User: The target is a type I restriction modification DNA specificity domain-containing protein from Eubacteriales, and the binder is a 63-residue minibinder. Every structure and outcome we discuss is a computed prediction, and none has been tested in an experiment.
Target sequence: MKLKEICILKSGFQGKTSEGNNFLQIRLKDVNKDGIIDYSKLESFNSEKLSEKYLLSKDDIILKAKSGDNTAAIIYKELKNTVATSHFIILTVKDKNILDPGYLAMYLNSEYAQQYLKKRAEGSVIPIIKIKALEEFNIKIIDLEKQKELSNIYKLMKKEKILLENLVKTRENQFKVYLRNILD
Starting binder, the first parent: SFSESEAFKDFKEFFKKGGATYEQRYKKVVDLLEEFMEKVTNEEELEELLELIVEIYSIFWSQ

Modelled complex:
Amino acid sequence: MKLKEICILKSGFQGKTSEGNNFLQIRLKDVNKDGIIDYSKLESFNSEKLSEKYLLSKDDIILKAKSGDNTAAIIYKELKNTVATSHFIILTVKDKNILDPGYLAMYLNSEYAQQYLKKRAEGSVIPIIKIKALEEFNIKIIDLEKQKELSNIYKLMKKEKILLENLVKTRENQFKVYLRNILD
Amino acid sequence: SFSESEAFKDFKEFFKKGGATYEQRYKKVVDLLEEFMEKVTNEEELEELLELIVEIYSIFWSQ
């Protein structure tokens, strides 16, 4: 099934901005290579003519389109006055009884999907994925219950990775403290 | 001690029973890791946890 049949695709916010706190934006640097969004440091701004169509909702997927990587991230929670920058394509699932949003995010980050996107990227210095190229991508629709199972496993794998990375970081910090005590 | 904790005993019993799906087994590992990481307060407990991780994953892979 092509994404255009089951998703609404649109570009992220592009428009005039000024300093202020009325809106938040998700930038490329706020999404890590594992598709995890860091909400703690989102840039705030004001805009007089921001269309509501740019506002992100829970279960939206944002994909890095004007970037060296094409990582996808899902919005797991309700957000207030938050947009993605124009470096992203936003995907909204039309019918969650057919396609689970978590499954879509996982699938877009798969080796299969990433190879497709790499082949369709345009430009030599900073590759650009166009909406039309993403619309033509074929996603395999499996049983919805299985989609949700795989989505949950994917979330568990990311949580596992964070826990193990924190353990490694703690060990590194222990050495730094040990070394500082010796060198003082 | 993490190795003698109720959490680890429950973990081993869960895998001994068998019949769990891959998702259920994976969740059990992640939940146990999270609980132990929250309880680590010193270097000695961290070393114990590092040693126990090998056993935790050995149990997981034995299925």
First round: K16E in the binder. Does the replacement do anything to predicted binding at all?

Expert: K16 sits in the binder's helix 1 and has no lasting contact with the target. Not really, then: the prediction is neutral, and the parent stays. E16 doesn't reach the target either, so even a full reversal of charge has little to act on there.

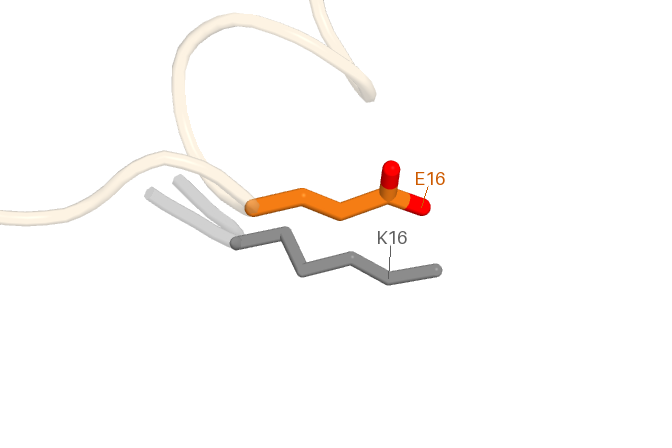
Close-up of K16E, with the old side chain in gray and the new one in orange; no target residue (these are blue in the close-ups) is near enough to be drawn. Here and below, any dashes link polar atoms that lie close in one sampled model; a bond that most other predictions lack is treated as absent in the text.

User: Next is E34K, in helix 2. Is the E34K variant predicted to bind the target worse?

Expert: In the parent, E34 lies against the target's K159 and L163 and forms a salt bridge with K159. Yes, much worse, according to the model, so the parent is kept. The variant has no reliable predicted pose, which means no new contacts can be read from it. The likely problem is charge: K34 would put a second positive group near the target's K159 where there had been an attraction.

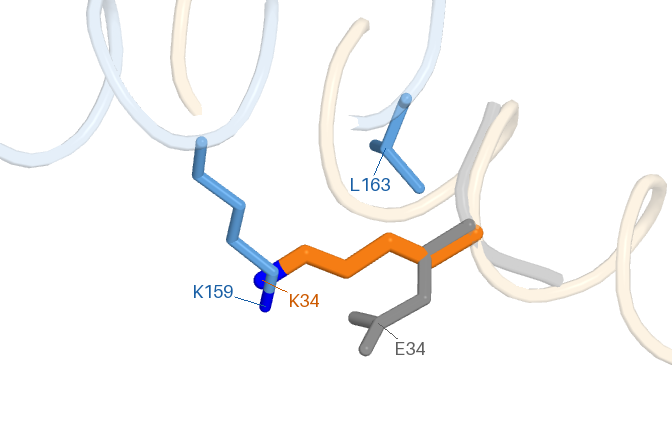
Close-up of E34K, laid onto the earlier design's pose, with the target's K159 and L163.

User: Now Y57R, in helix 3. What's the predicted verdict?

Expert: Y57 touches the target's E160 and hydrogen-bonds with it. The verdict is neutral: predicted binding is about unchanged, and the parent stays. R57 forms a salt bridge with E160 instead, and the binder's I53 picks up a contact with the target's L164. Arginine's positive charge suits the acidic E160, so one polar interaction probably stands in for another.

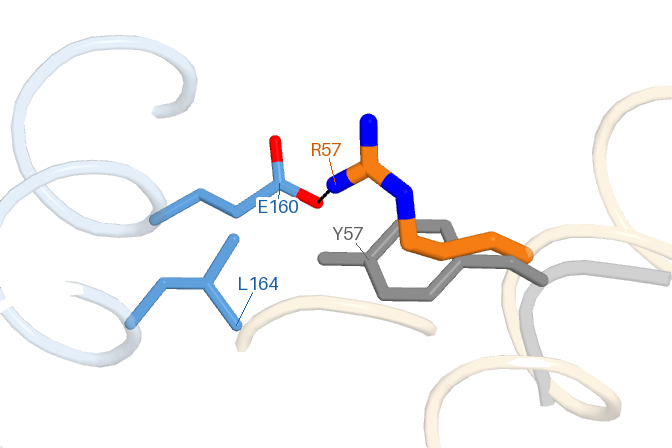
Close-up of Y57R, with the target's E160 and L164.

User: M37L is the next replacement, back in helix 2. Does it do anything to binding in the model?

Expert: M37 rests against the target's N166 and L167. Not really; the change is predicted to be neutral and isn't carried forward. L37 touches L163 and L167 and loses N166. Both side chains are hydrophobic and of similar size, which probably explains why so little changes.

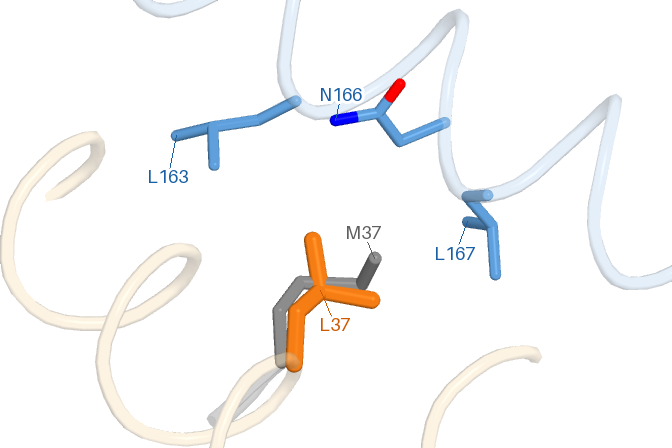
Close-up of M37L, with the target's L163, N166 and L167.

User: What about E47Q, in helix 3? Is that variant expected to bind worse?

Expert: E47 makes a salt bridge with the target's R171. No, about equally well, by the prediction, and the parent remains. Q47 has only a marginal contact with R171, since glutamine is close to glutamate in size but has no charge to pair with the arginine. Elsewhere, the binder's M37 gains a contact with the target's L163, which may offset part of that loss.

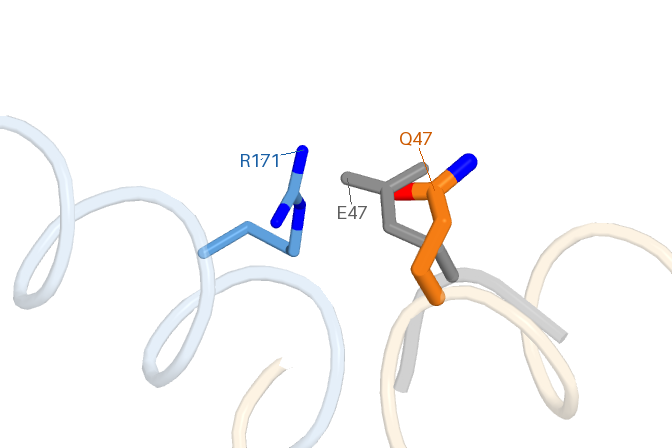
Close-up of E47Q, with the target's R171.

User: Back to position 34, this time with E34G. What's the predicted verdict?

Expert: The parent's E34 still has its salt bridge with the target's K159 and its contact with L163. Unfavourable: predicted binding is weaker, though the drop is smaller than with E34K. The parent stays. This variant has no dependable pose either. Glycine has no side chain, so it can't supply the charge or the contact that E34 offered, but unlike lysine it adds no repulsion.

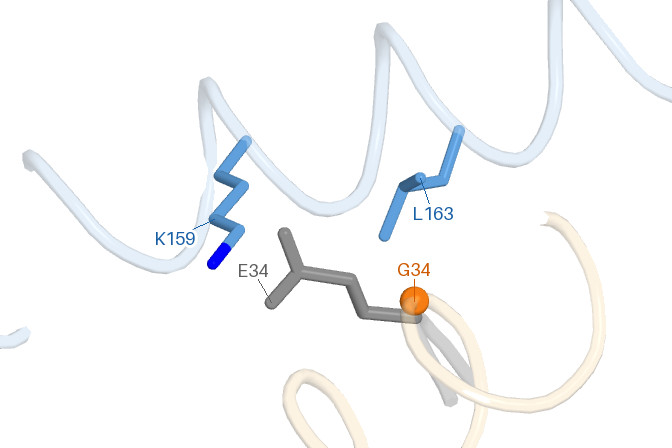
Close-up of E34G, with the target's K159 and L163.

User: This round combines three replacements: E23M, E34G and E43D. Does the set do anything to predicted binding?

Expert: E23, in helix 2, touches the target's E149 and I153 and hydrogen-bonds with N152, although its negative charge sits close to that of E149. E34 has the role already described, and E43, in helix 3, touches Q174. Yes, the set weakens binding in the model, and the parent is kept.

M23 touches E149, N152 and I153, D43 stays against Q174, and G34 has only a slight contact with L163. The binder's D31 gains a salt bridge with K159, yet the result is still worse. E34G was unfavourable alone, so it may account for much of this, but the effects of E23M and E43D can't be separated out.

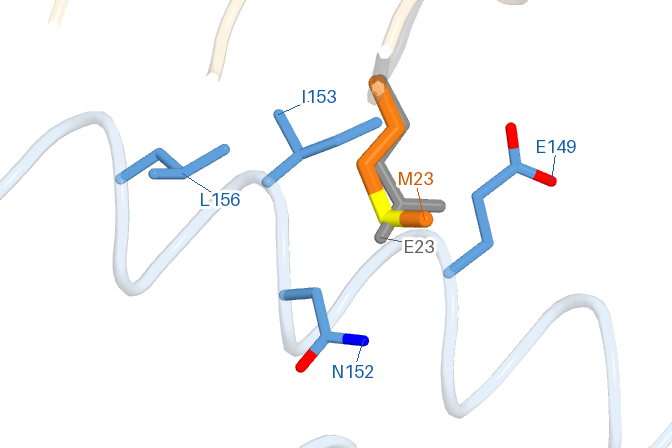
Close-up of E23M, with the target's E149, N152, I153 and L156.

User: L46W, in helix 3: is it predicted to bind the target worse?

Expert: L46 lies against the target's L167, T170 and R171. No, about equally well, so the parent doesn't change. W46 keeps L167 and T170 but exchanges R171 for Q174. Around it, the binder's E47 loses its salt bridge with R171 while M37 gains L163. The larger aromatic ring finds a surface to cover, but the gains and losses seem to cancel.

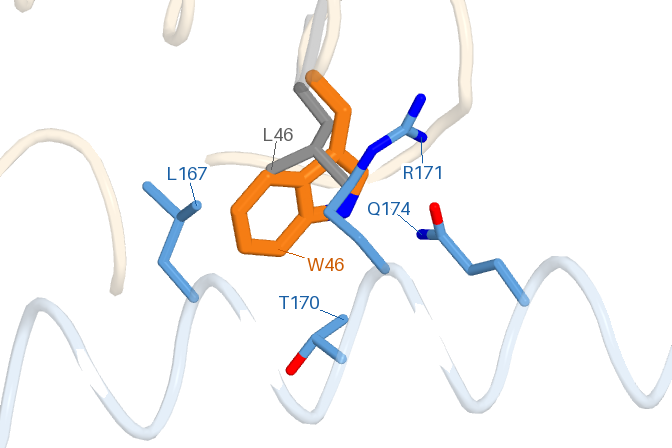
Close-up of L46W, with the target's L167, T170, R171 and Q174.

User: Y26K is next, in the middle of helix 2. What's the verdict?

Expert: Y26 is one of the parent's best-connected residues. It touches the target's I153, L156, M157 and E160, and hydrogen-bonds with E160. The verdict is strongly unfavourable, with much weaker predicted binding, and the parent stays. No trustworthy pose comes out for K26. Lysine could in principle pair with E160, but it has no aromatic ring to cover the hydrophobic I153, L156 and M157, and that is the probable cost.

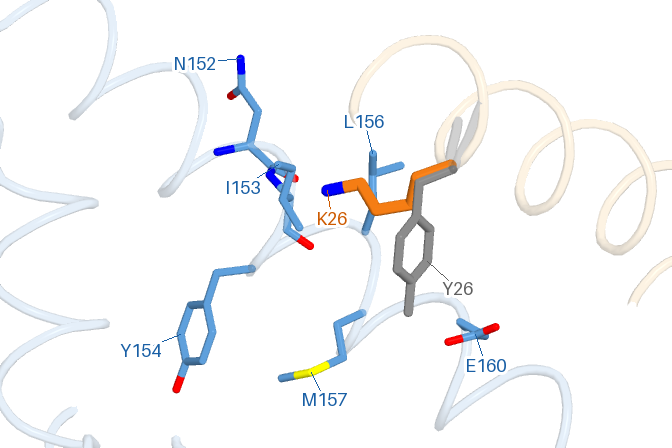
Close-up of Y26K, laid onto the earlier design's pose, with the target's N152, I153, Y154, L156, M157 and E160.

User: Position 47 again, now as E47D. Does shortening that side chain do anything to binding?

Expert: The parent's E47 has its salt bridge with the target's R171. Yes, it's predicted to strengthen binding, and E47D goes into the new parent. D47 keeps the salt bridge. The binder's M37 gains L163, while L50 loses R171.

The contacts don't fully explain the improvement. The M37 gain also appeared with E47Q, which was neutral, so it can't be the whole answer. A shorter side chain that keeps its negative charge may simply suit this spot better.

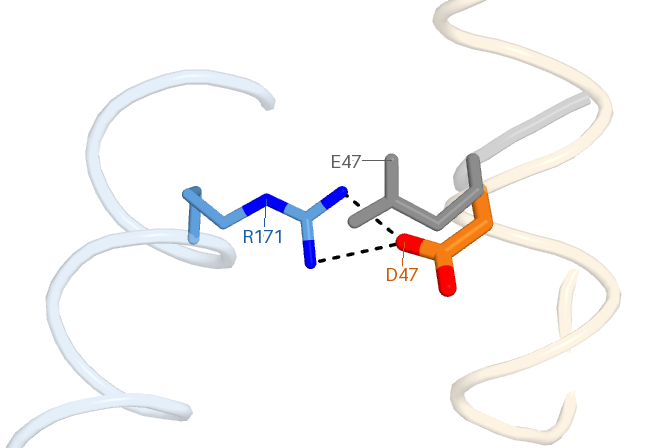
Close-up of E47D, with the target's R171.

User: With D47 in the parent, three replacements come together: Y22F, R25N and E43P. Is this variant expected to bind worse?

Expert: Y22, in helix 2, touches the target's I153. R25, in the same helix, has no stable contact with the target, and E43, near the start of helix 3, touches Q174. No, better: predicted binding improves, and all three replacements join the parent.

F22 keeps the contact with I153, N25 still reaches nothing, and P43 has only a faint contact with Q174. Phenylalanine keeps the aromatic ring and drops a hydroxyl that had no recorded bond to the target, so Y22F is at least compatible with the site. Nothing shows which of the three is responsible, and the contacts don't reveal it.

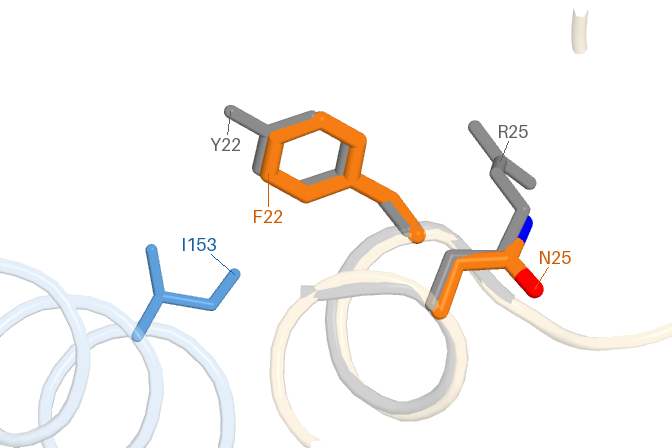
Close-up of Y22F and R25N, with the target's I153.

User: On that parent, V54P in helix 3. What's the predicted verdict?

Expert: V54 has no lasting contact with the target. Neutral: predicted binding is unchanged, and the parent stays as it is. P54 doesn't touch the target either, which fits the lack of effect. Proline often disturbs a helix, so a flat result here is no proof that the fold would tolerate it.

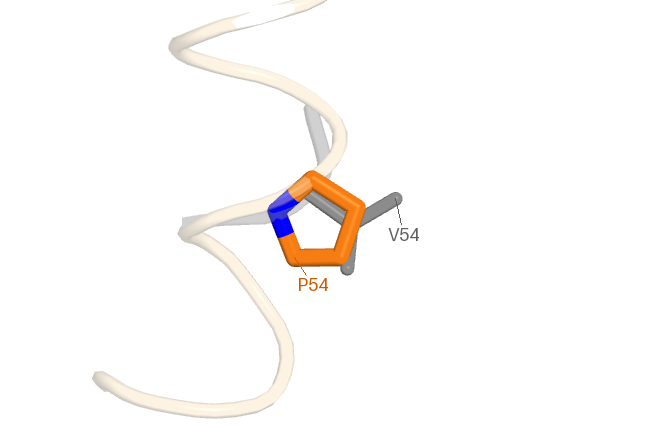
Close-up of V54P, with no target residue near enough to be drawn.

User: Y26F now, which removes only the hydroxyl. Does it do anything in the model?

Expert: Y26 still touches the target's I153, L156, M157 and E160, with its hydrogen bond to E160. Not really; the prediction is neutral, and Y26 stays in the parent. F26 keeps L156, M157 and E160 but loses I153 and the hydrogen bond. Since Y26K was so damaging, the aromatic ring probably matters more here than the hydroxyl.

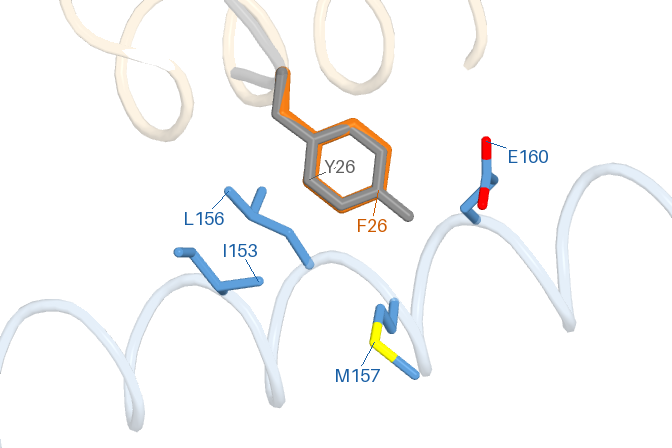
Close-up of Y26F, with the target's I153, L156, M157 and E160.

User: V30A, also in helix 2. Is it predicted to bind worse?

Expert: V30 touches the target's L156 and K159. Yes, far worse, and the parent is retained. The model gives no pose worth trusting for A30. Alanine is smaller than valine and covers less hydrophobic surface, so a gap beside L156 is a reasonable explanation, though the size of the drop is striking for such a small trim.

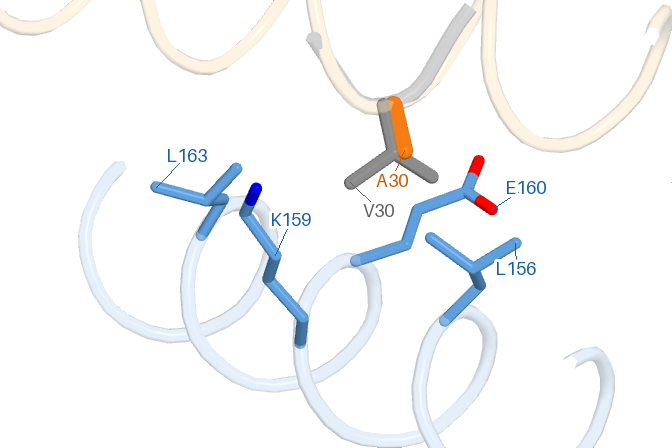
Close-up of V30A, with the target's L156, K159, E160 and L163.

User: Position 37 returns with M37S. What's the verdict on this one?

Expert: In the current parent, M37 touches the target's L163, N166 and L167. Favourable: binding is predicted to improve, and S37 enters the parent. S37 itself has only weak contacts with L163 and L167, while the binder's L49 gains one with L167.

A small polar residue giving up hydrophobic contact would not normally be expected to help, and the contacts don't settle why it does. One possibility is that less bulk at 37 lets L49 settle against L167.

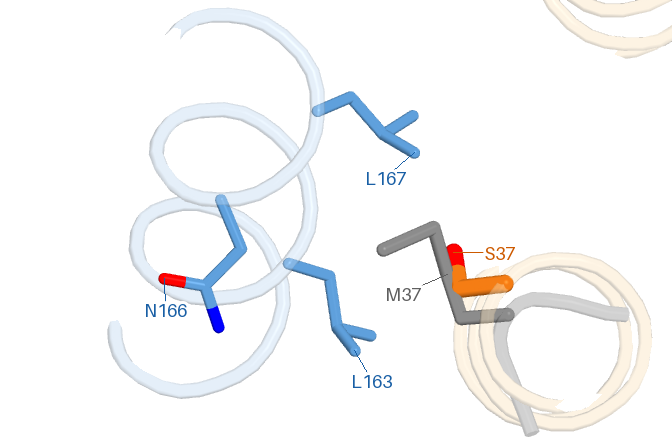
Close-up of M37S, with the target's L163, N166 and L167.

User: K16E comes up again, now on the updated parent. Does it do anything to binding this time?

Expert: K16 still has no stable contact with the target. Not really: it's predicted to be neutral again, and K16 stays. E16 finds no partner on the target either, so the changes made elsewhere haven't given this position a role.

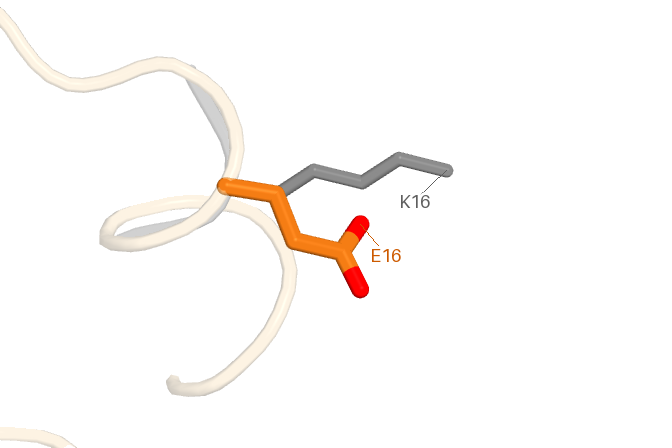
Close-up of K16E on the updated parent, with no target residue near enough to be drawn.

User: Another set of three: S3R, K12Q and V54P. Is this variant going to bind worse, by the prediction?

Expert: S3 is in a loop, K12 in helix 1 and V54 in helix 3, and none has a lasting contact with the target. No, about equally well, so the parent is unchanged. R3, Q12 and P54 don't reach the target either. With all three away from the contacts, a flat result is unsurprising, though opposing small effects can't be excluded.

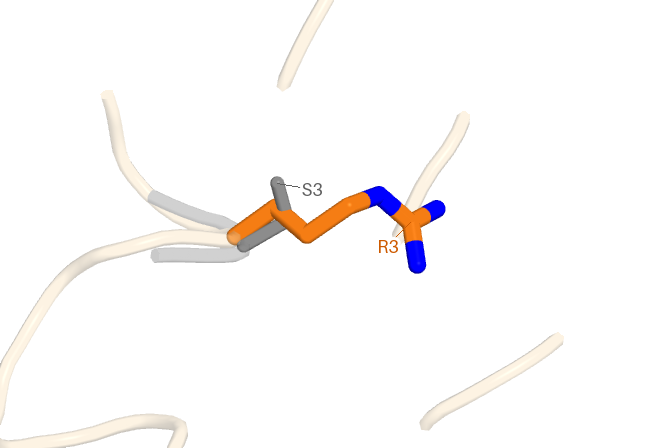
Close-up of S3R, with no target residue near enough to be drawn.

User: And Y26A, L33Y and E34I together, all in helix 2. What's the verdict?

Expert: Y26 and E34 have the contacts already described, with the target's I153, L156, M157 and E160 for Y26, and K159 and L163 for E34. L33 only grazes E160, L163 and L164. Strongly unfavourable: predicted binding is far weaker, and the parent stays.

No reliable pose emerges for any of the three. A26 loses the aromatic ring and I34 loses the charge that paired with K159, so either could plausibly hurt. The share of each is unknown, and L33Y has no test of its own.

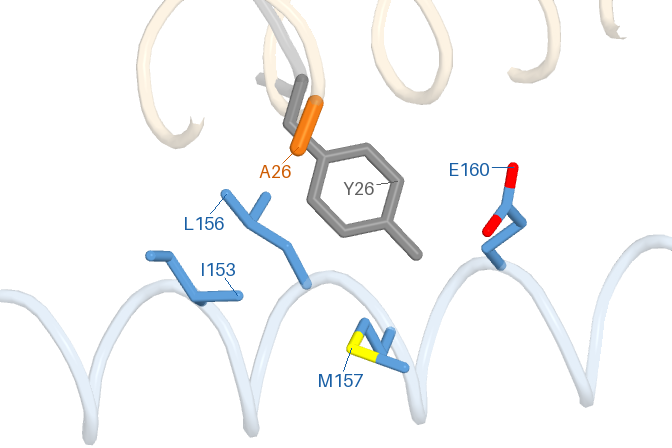
Close-up of Y26A, with the target's I153, L156, M157 and E160.

User: So which design is the best overall, and what does this target want from a binder?

Expert: The best is the parent as it now stands, carrying Y22F, R25N, M37S, E43P and E47D. It's predicted to bind far better than the starting design, with a confident modelled interface.
Final binder sequence: SFSESEAFKDFKEFFKKGGATFEQNYKKVVDLLEEFSEKVTNPEELDELLELIVEIYSIFWSQ

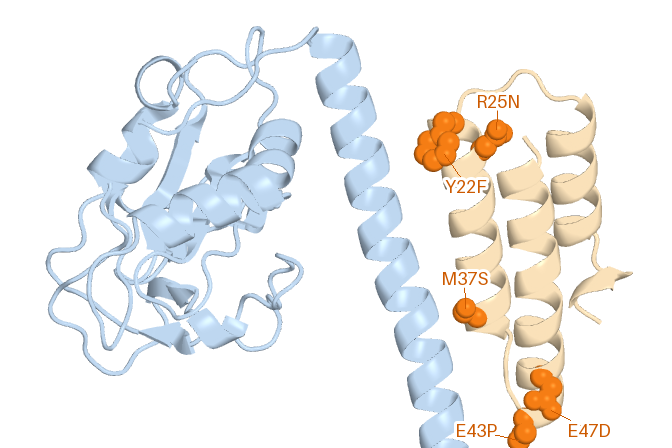
The whole final complex, with the target in pale blue, the binder in pale orange and the side chains that differ from the start as orange spheres.

The predictions favor a binder whose helix 2 lies along the target's helical surface from E149 to L167, with helix 3 reaching E160 and the stretch from L167 to Q174.

Position 26 needs an aromatic ring against I153, L156 and M157. Tyrosine and phenylalanine score alike in the model, while lysine is very damaging. Position 30 needs more hydrophobic bulk than alanine gives, and valine serves well. Position 34 should stay acidic to pair with K159: glycine weakens predicted binding, and lysine does so severely. At position 22, phenylalanine keeps the contact with I153, but its own benefit is unproven because it arrived with R25N and E43P.

In helix 3, position 47 does best with aspartate facing R171, ahead of glutamate and glutamine. Position 57 can use tyrosine or arginine, since both interact with E160. Position 46 accepts leucine or tryptophan. At position 37, small, polar serine is predicted to beat methionine, and leucine brought no gain over methionine in an earlier parent, so filling every gap with hydrophobic bulk isn't always favored.

The main things to avoid are positive charge beside K159, loss of the ring at 26 and trimming at 30. Replacements that never reach the target, such as K16E and V54P, change little in these predictions, so effort is better spent on the contact positions.